Trials on a nanobody facing the helices of a SprT-like domain

Let's start with the target's Glu12. It is an acid on a helix, and its neighbors are mostly greasy: Phe4, Ile8, Leu9, Leu13, Phe15 and Leu16. Any binder that lands here has to deal with a negative charge and an oily surface at once. The target is a SprT-like domain-containing protein from a candidate bacterial phylum, and the binder is a nanobody. The structures are computed, and each outcome comes from comparing how a structure prediction model rates the interfaces; nothing here is measured. Residues are numbered sequentially along each chain.

Target sequence: MNMFHAEILASELIFLHGLEKQGWVFIFDRAKKRFGMCNYTTKTISLSKYLTAINSEEKVINTILHEIAHALAGYNAGHGKKWKETMINLGQIPSRCYGNEVITPQLQYTGKCKNYKICKTEIQRKTLPKNTFFKQKKIACKHCCKQFNNNKFSEKYIIEFVKN
Starting binder sequence: EVQLVESGGGLVQAGGSLRLSCAASGSDVRYSGTGWYRQAPGKQRVVVASIHTNGRTRYSNSVKGRFTISRDNAKNTVYLQMNSLKPEDTAVYYCWLLNSRYKLYWGQGTQVTVSS

The starting binder is our first baseline. A replacement, or a set of them, joins the baseline only if the prediction improves.

1. The first trial is R56D, in the binder's second loop, CDR2. Arg56 forms a salt bridge with the target's Glu20, hydrogen-bonds to the backbone of Phe15, and lies close to Lys21, a like charge. With R56D, this binder is predicted to grip the target about the same, so the baseline stays. Asp56 now pairs with the target's Lys21, while the binder's Arg58 picks up Glu20. Probably one charge pair simply stands in for another.

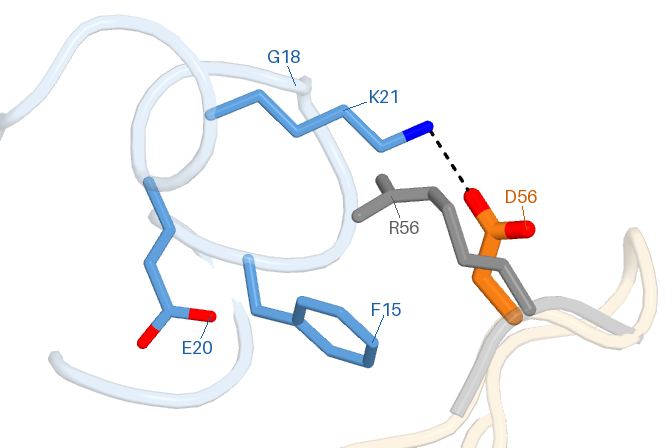
Close-up of R56D, with the old side chain gray, the new one orange, and the target's Phe15, Gly18, Glu20 and Lys21 blue. Here and below, any dashes link polar atoms that lie close in one sampled model; the discussion ignores those that don't recur across predictions.

2. Next is W96S, in CDR3. Trp96 lies against the target's Ile8 and Glu12. With W96S, the binder is predicted to hold the target far less firmly, and the baseline stays. Ser96 makes no lasting contact, and two hydrogen bonds vanish nearby: Ser50 to the target's Glu12, and Arg58 to the backbone of Ser11. Serine is likely too small to cover what the tryptophan covered.

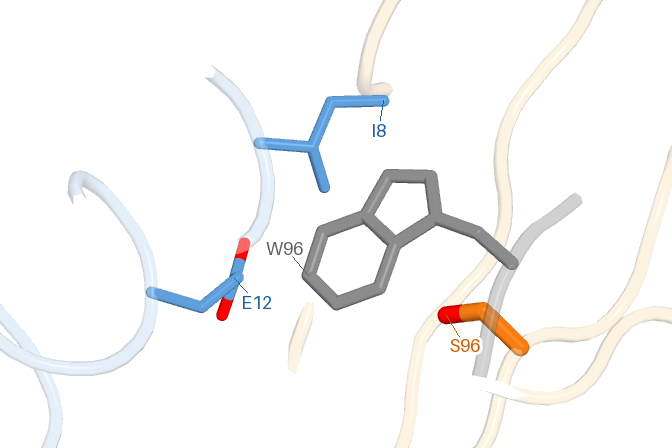
Close-up of W96S beside the target's Ile8 and Glu12.

3. This trial is H52S + R58K + R101N. His52 touches the target's Phe15 and Leu16; Arg58 has a salt bridge with Glu12 and rests on Phe15; Arg101 has no lasting contact. Carrying all three, the complex is predicted to be as stable as the running best, and the baseline stays. The pose shifts. Ser52 only grazes the target's Glu12, Lys58 moves onto Phe4, and Tyr37 and Val47 gain contact with His5. Those gains may offset the lost contacts, but the trio can't be separated.

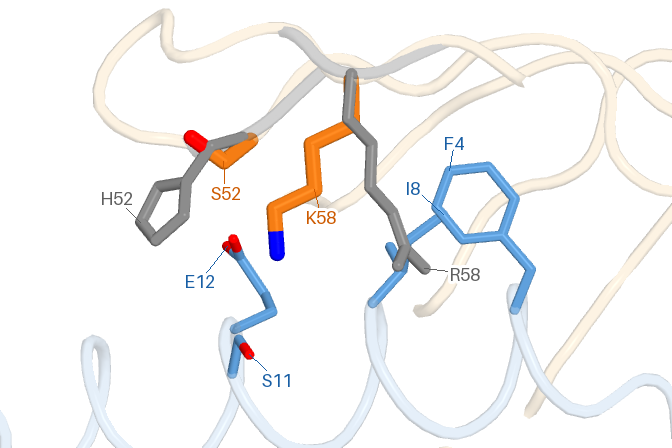
Close-up of R58K and H52S, with the old binder laid onto the new pose, near the target's Phe4, Ile8, Ser11 and Glu12.

4. Now L98I + Y102N + L104I, all in CDR3. Leu98 sits on the target's Leu9 and Leu13; Tyr102 covers Leu13, Ile61 and Leu65 and hydrogen-bonds to the backbone of Leu90; Leu104 meets His5 and Ile8. With these replacements, this binder is predicted to grip the target about the same. The baseline stays. Ile98 keeps both leucines, Asn102 gains a hydrogen bond to the target's His17, and Ile104 moves to Leu9, Glu57 and Ile61. Isoleucine is as oily as leucine, which may help the set break even.

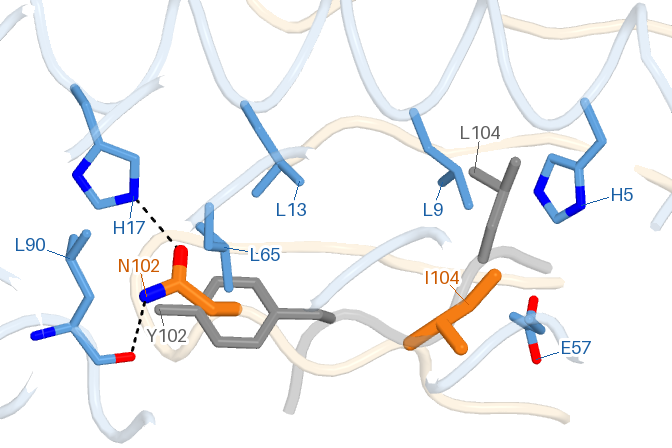
Close-up of Y102N and L104I near the target's His5, Leu9, Leu13, His17, Glu57, Leu65 and Leu90.

5. T57I is a single replacement in CDR2. Thr57 just brushes the target's Phe15. With T57I, the binder is predicted to hold the target just as firmly, and the baseline stays. Ile57 also just brushes Phe15, while His52 gains a hydrogen bond to the target's Glu12. A position this lightly engaged probably has little to win or lose.

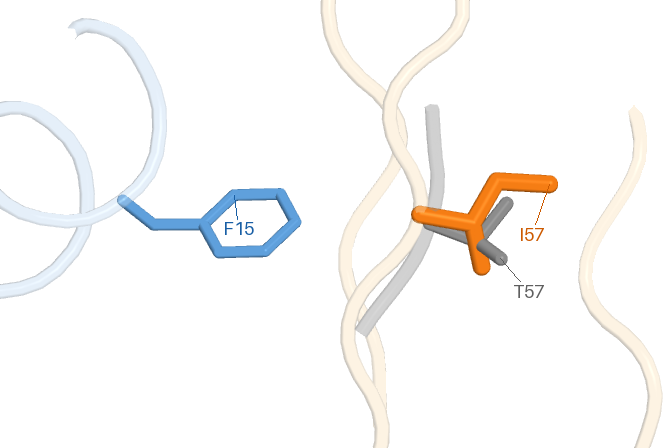
Close-up of T57I, with the old binder laid onto the new pose, beside the target's Phe15.

6. R58S takes one of the replaced positions from trial 3 and tests it alone. Arg58 bridges to the target's Glu12, hydrogen-bonds to the backbone of Ser11, and leans on Phe15. Carrying R58S, the complex is predicted to be as stable as the running best; the baseline stays. Ser58 keeps only Phe15, but as the pose shifts, His52 and Thr53 form hydrogen bonds to the target's Glu12. Those polar partners may make up for the missing charge.

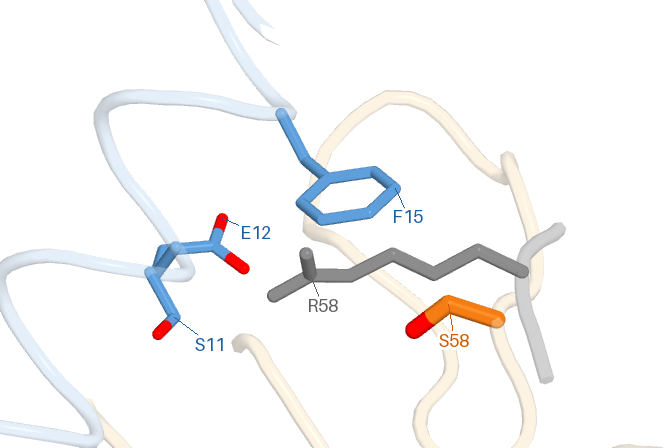
Close-up of R58S near the target's Ser11, Glu12 and Phe15.

7. Here we have G33D + S50R + R58F. Gly33, in CDR1, grazes the target's Leu16; Ser50 hydrogen-bonds to Glu12; Arg58 has the contacts just described. With these three, this binder is predicted to grip the target worse, and the baseline stays. Arg50 forms a salt bridge with the target's Glu12 and Phe58 stays on Phe15, but Asp33 sits close to Glu12. Two negative charges repel, which may contribute, though no variant isolates it.

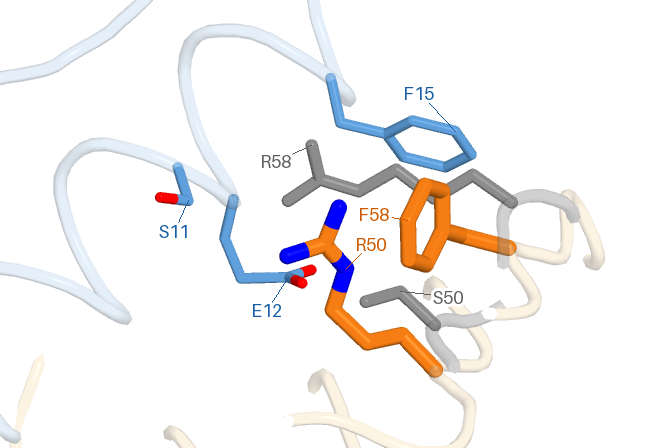
Close-up of S50R and R58F near the target's Ser11, Glu12 and Phe15.

8. We return to position 96 with W96K. The baseline's Trp96 covers the target's Ile8 and Glu12. With W96K, the binder is predicted to hold the target less firmly; the baseline stays. Lys96 does form a salt bridge with the target's Glu12, but contact with Ile8 is gone, and so is Tyr37's contact with Phe4. The new charge pair apparently doesn't repay the lost aromatic surface.

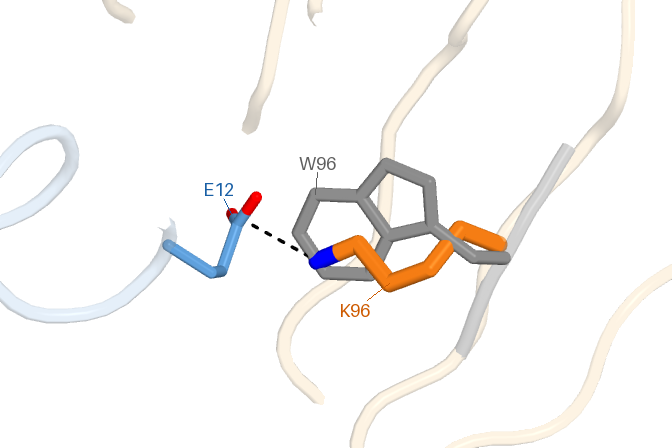
Close-up of W96K, with the old binder laid onto the new pose, beside the target's Glu12.

9. T53W puts a large aromatic into CDR2, where Thr53 merely skims the target's Leu16. Carrying T53W, the complex is predicted to be as stable as the running best, and the baseline stays. Trp53 settles on the target's Leu16, and the pose shifts: Arg58 takes over the salt bridge with Glu20 from Arg56, while Tyr102 loses Ile61. The added surface may be offset by losses elsewhere.

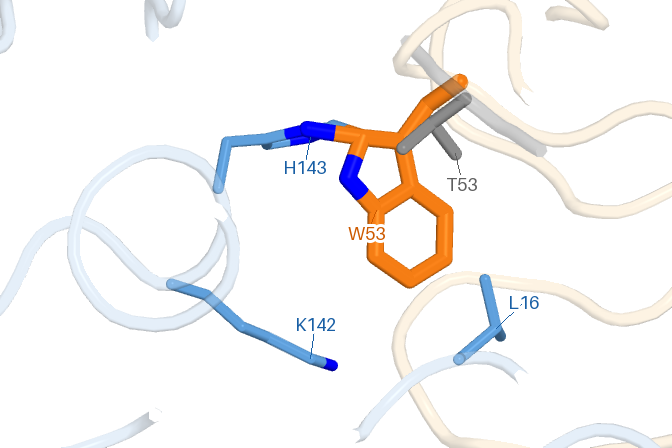
Close-up of T53W, with the old binder laid onto the new pose, near the target's Leu16, Lys142 and His143.

10. Next comes S50H + Y102S + K103Y. Ser50 hydrogen-bonds to the target's Glu12, Tyr102 spans Leu13, Ile61 and Leu65, and Lys103 pairs with Glu57. With this set, this binder is predicted to grip the target worse. The baseline stays, and the new pose is a different one. His50 keeps the bond to the target's Glu12 and adds Ile8, but Ser102 retains only Leu65, and Tyr103 just brushes Gly91. Losing the large side chain at 102 may matter, but the three replacements came together.

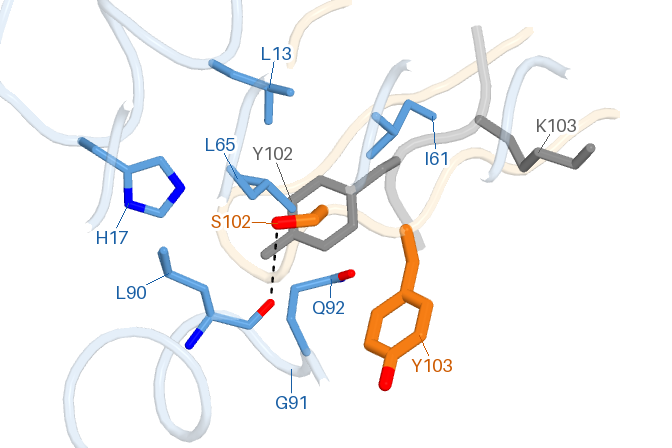
Close-up of Y102S and K103Y near the target's Leu13, His17, Ile61, Leu65, Leu90, Gly91 and Gln92.

11. G33I revisits CDR1, this time alone. Gly33 grazes the target's Leu16. With G33I, the binder is predicted to hold the target more firmly, so G33I joins the baseline. Ile33 itself only skims the target's Glu12 and Leu16. Around it, His52 gains contact and a hydrogen bond with Glu12, and Arg58 now bridges to Glu20 as well as Glu12. The direct contacts explain little of the gain, which may come from the shifted pose.

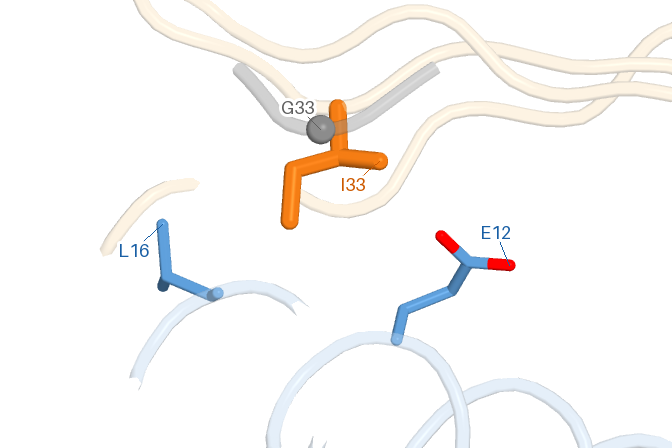
Close-up of G33I beside the target's Glu12 and Leu16.

12. On the new baseline we try Y102I + K103Y + L104Y. Tyr102 covers the target's Leu9, Leu13, Ile61 and Leu65 and hydrogen-bonds to the backbone of Leu90; Lys103 pairs with Glu57; Leu104 touches His5 and Ile8. Carrying the set, the complex is predicted to be far less stable than the running best, which stays. Ile102 keeps only Ile61 and Leu65, Tyr103 finds no lasting contact, and Tyr104 meets the target's His5 and Leu9. Isoleucine's side chain can't hydrogen-bond, one plausible part of the loss.

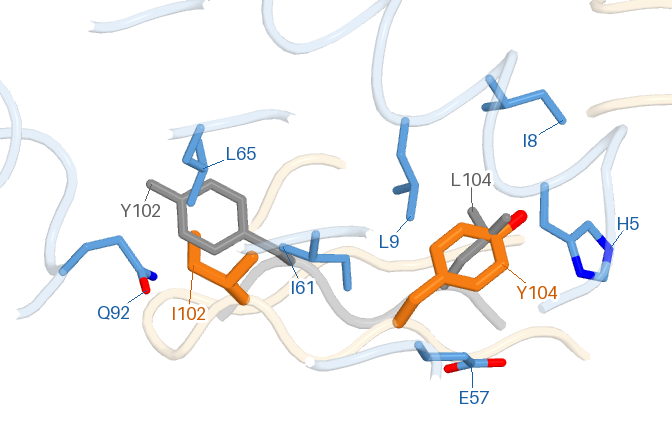
Close-up of Y102I and L104Y near the target's His5, Ile8, Leu9, Glu57, Ile61, Leu65 and Gln92.

13. This trial is V29A + H52N + R58K. Val29 has no lasting contact; His52 hydrogen-bonds to the target's Glu12 and touches Phe15 and Leu16; Arg58 bridges to Glu12 and Glu20. With these replacements, this binder is predicted to grip the target better, and all three join the baseline. Asn52 keeps its hydrogen bond to Glu12, and Lys58 keeps its salt bridge there. As the pose shifts, Ile33 reaches the target's Leu9 and Leu13, and Arg45's backbone hydrogen-bonds to Asn2. Ile33's fuller oily contact may help, but credit can't be divided among the three.

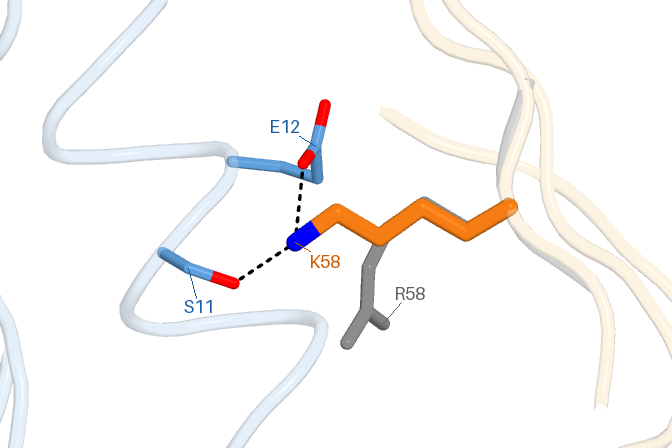
Close-up of R58K, with the old binder laid onto the new pose, near the target's Ser11 and Glu12.

14. I33T now tests position 33 alone. Ile33 lies against the target's Leu9, Glu12 and Leu13. With I33T, the binder is predicted to hold the target less firmly, and the baseline stays. Thr33 touches only Glu12. Threonine is more polar than isoleucine, and likely suits the two leucines less well.

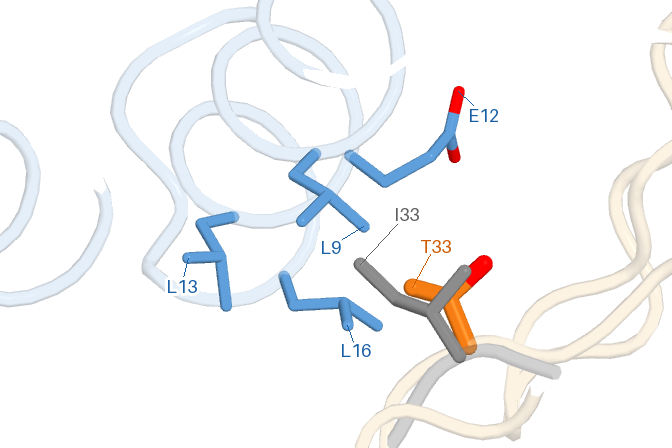
Close-up of I33T near the target's Leu9, Glu12, Leu13 and Leu16.

15. Next is N54D + Y102V + L104Q. Asn54 touches the target's Phe15 and Leu16; Tyr102 covers Leu13, Leu65 and Leu90 and hydrogen-bonds to His17; Leu104 sits on His5, Glu57 and Ile61. Carrying the three, the complex is predicted to be far less stable than the running best, so the baseline stays. Val102 keeps only Leu13. Gln104 hydrogen-bonds to the target's His5 and Glu57 but loses Ile61, and Ile33 comes off Leu9 and Leu13. Valine's smaller size may explain some of this.

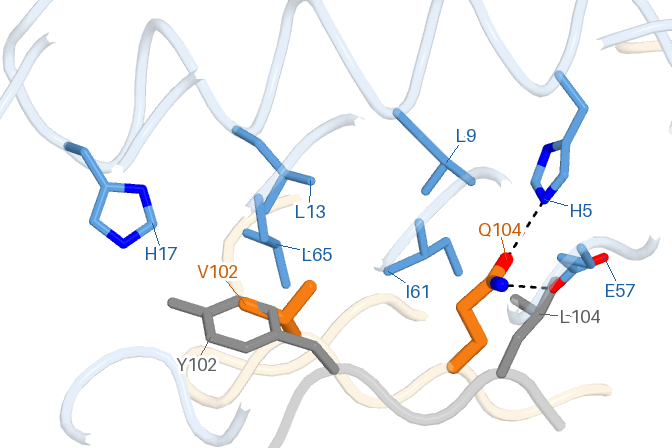
Close-up of Y102V and L104Q near the target's His5, Leu9, Leu13, His17, Glu57, Ile61 and Leu65.

16. Here the set is I33L + T53D + L104F. Ile33 touches the target's Leu9, Glu12 and Leu13, Thr53 skims Leu16, and Leu104 sits on His5, Glu57 and Ile61. With these, this binder is predicted to grip the target far worse, and the baseline stays. Leu33 swaps the target's Leu13 for Ile8, Asp53 still skims Leu16, and Phe104 keeps all three partners. Trp106 does lose His5, but the contacts don't account for so large a drop.

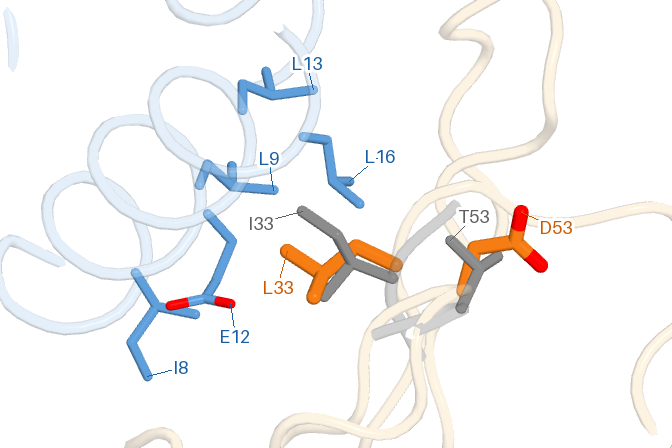
Close-up of I33L and T53D near the target's Ile8, Leu9, Glu12, Leu13 and Leu16.

17. Now I33P + T53I + S100P. Ile33 and Thr53 have the contacts just described, and Ser100 has no lasting one. With these replacements, the binder is predicted to hold the target less firmly; the baseline stays. Pro33 loses touch with the target, Ile53 settles on Leu16, and Pro100 contacts nothing for long. The pose shifts, and Asn52 gives up its hydrogen bond to the target's Glu12. Losing Ile33's oily contacts may contribute.

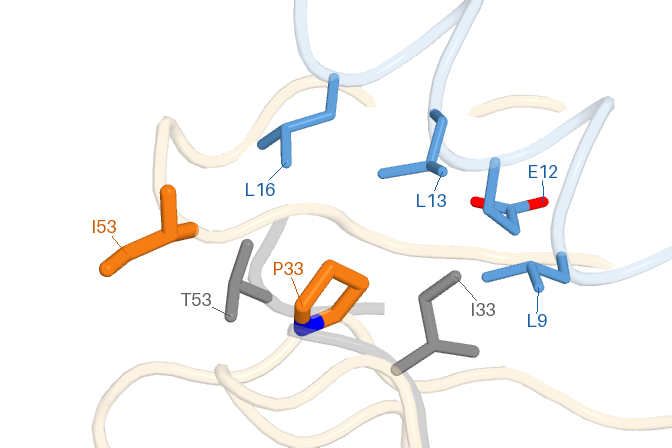
Close-up of I33P and T53I near the target's Leu9, Glu12, Leu13 and Leu16.

18. This trial is Y102F + K103I + L104S. Tyr102 covers the target's Leu13, Leu65 and Leu90 and hydrogen-bonds to His17; Lys103 grazes Glu58; Leu104 meets His5, Glu57 and Ile61. Carrying the set, the complex is predicted to be less stable than the running best, and the baseline stays. Phe102 keeps the leucines but not the hydrogen bond, Ile103 touches nothing for long, and Ser104 holds only the target's Glu57. Serine probably can't replace leucine's oily surface.

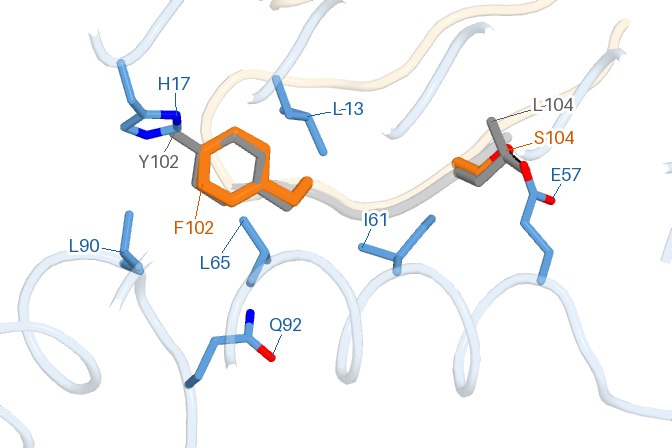
Close-up of Y102F and L104S near the target's Leu13, His17, Glu57, Ile61, Leu65, Leu90 and Gln92.

The overall best is therefore the design from trial 13, which carries V29A, G33I, H52N and R58K. It is predicted to grip the target far better than the starting binder does.

Final binder sequence: EVQLVESGGGLVQAGGSLRLSCAASGSDARYSITGWYRQAPGKQRVVVASINTNGRTKYSNSVKGRFTISRDNAKNTVYLQMNSLKPEDTAVYYCWLLNSRYKLYWGQGTQVTVSS

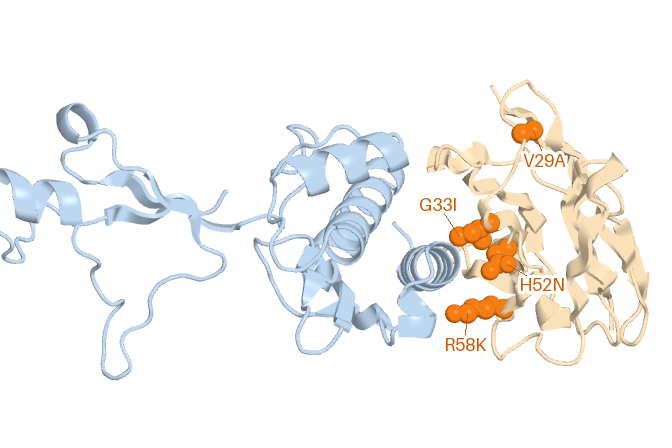
The whole final complex, with the target pale blue, the binder pale orange, and the side chains that differ from the start shown as orange spheres.

So what does this target want from a binder? The clearest preference is at binder position 96, where the predictions favor tryptophan: serine and lysine each do worse alone, even though lysine pairs with the target's Glu12. At position 33 they favor isoleucine, which beats glycine and threonine in single replacements. Aspartate, leucine and proline there appear only in weaker combinations, so their own effects stay uncertain.

Around the target's Glu12, the predictions favor polar or positive partners. In the final design those are Asn52, Arg56 and Lys58, with Arg56 also reaching Glu20. No one of them is proven essential: in the starting binder, R56D and R58S each break even.

At 102, a tyrosine that covers the target's leucines and hydrogen-bonds to His17 looks sensible. Serine, isoleucine, valine and phenylalanine all sit in losing sets, though asparagine sits in one that breaks even. At 104, an oily, mid-sized side chain fits the evidence: isoleucine is tolerated in company, while tyrosine, glutamine, phenylalanine and serine appear only in losing sets. Positions 53 and 57 gain nothing from the larger side chains tried alone.

What to avoid, then, is giving up oily surface at 96 or 33 for polarity or charge, and, more tentatively, shrinking 102 or making 104 polar.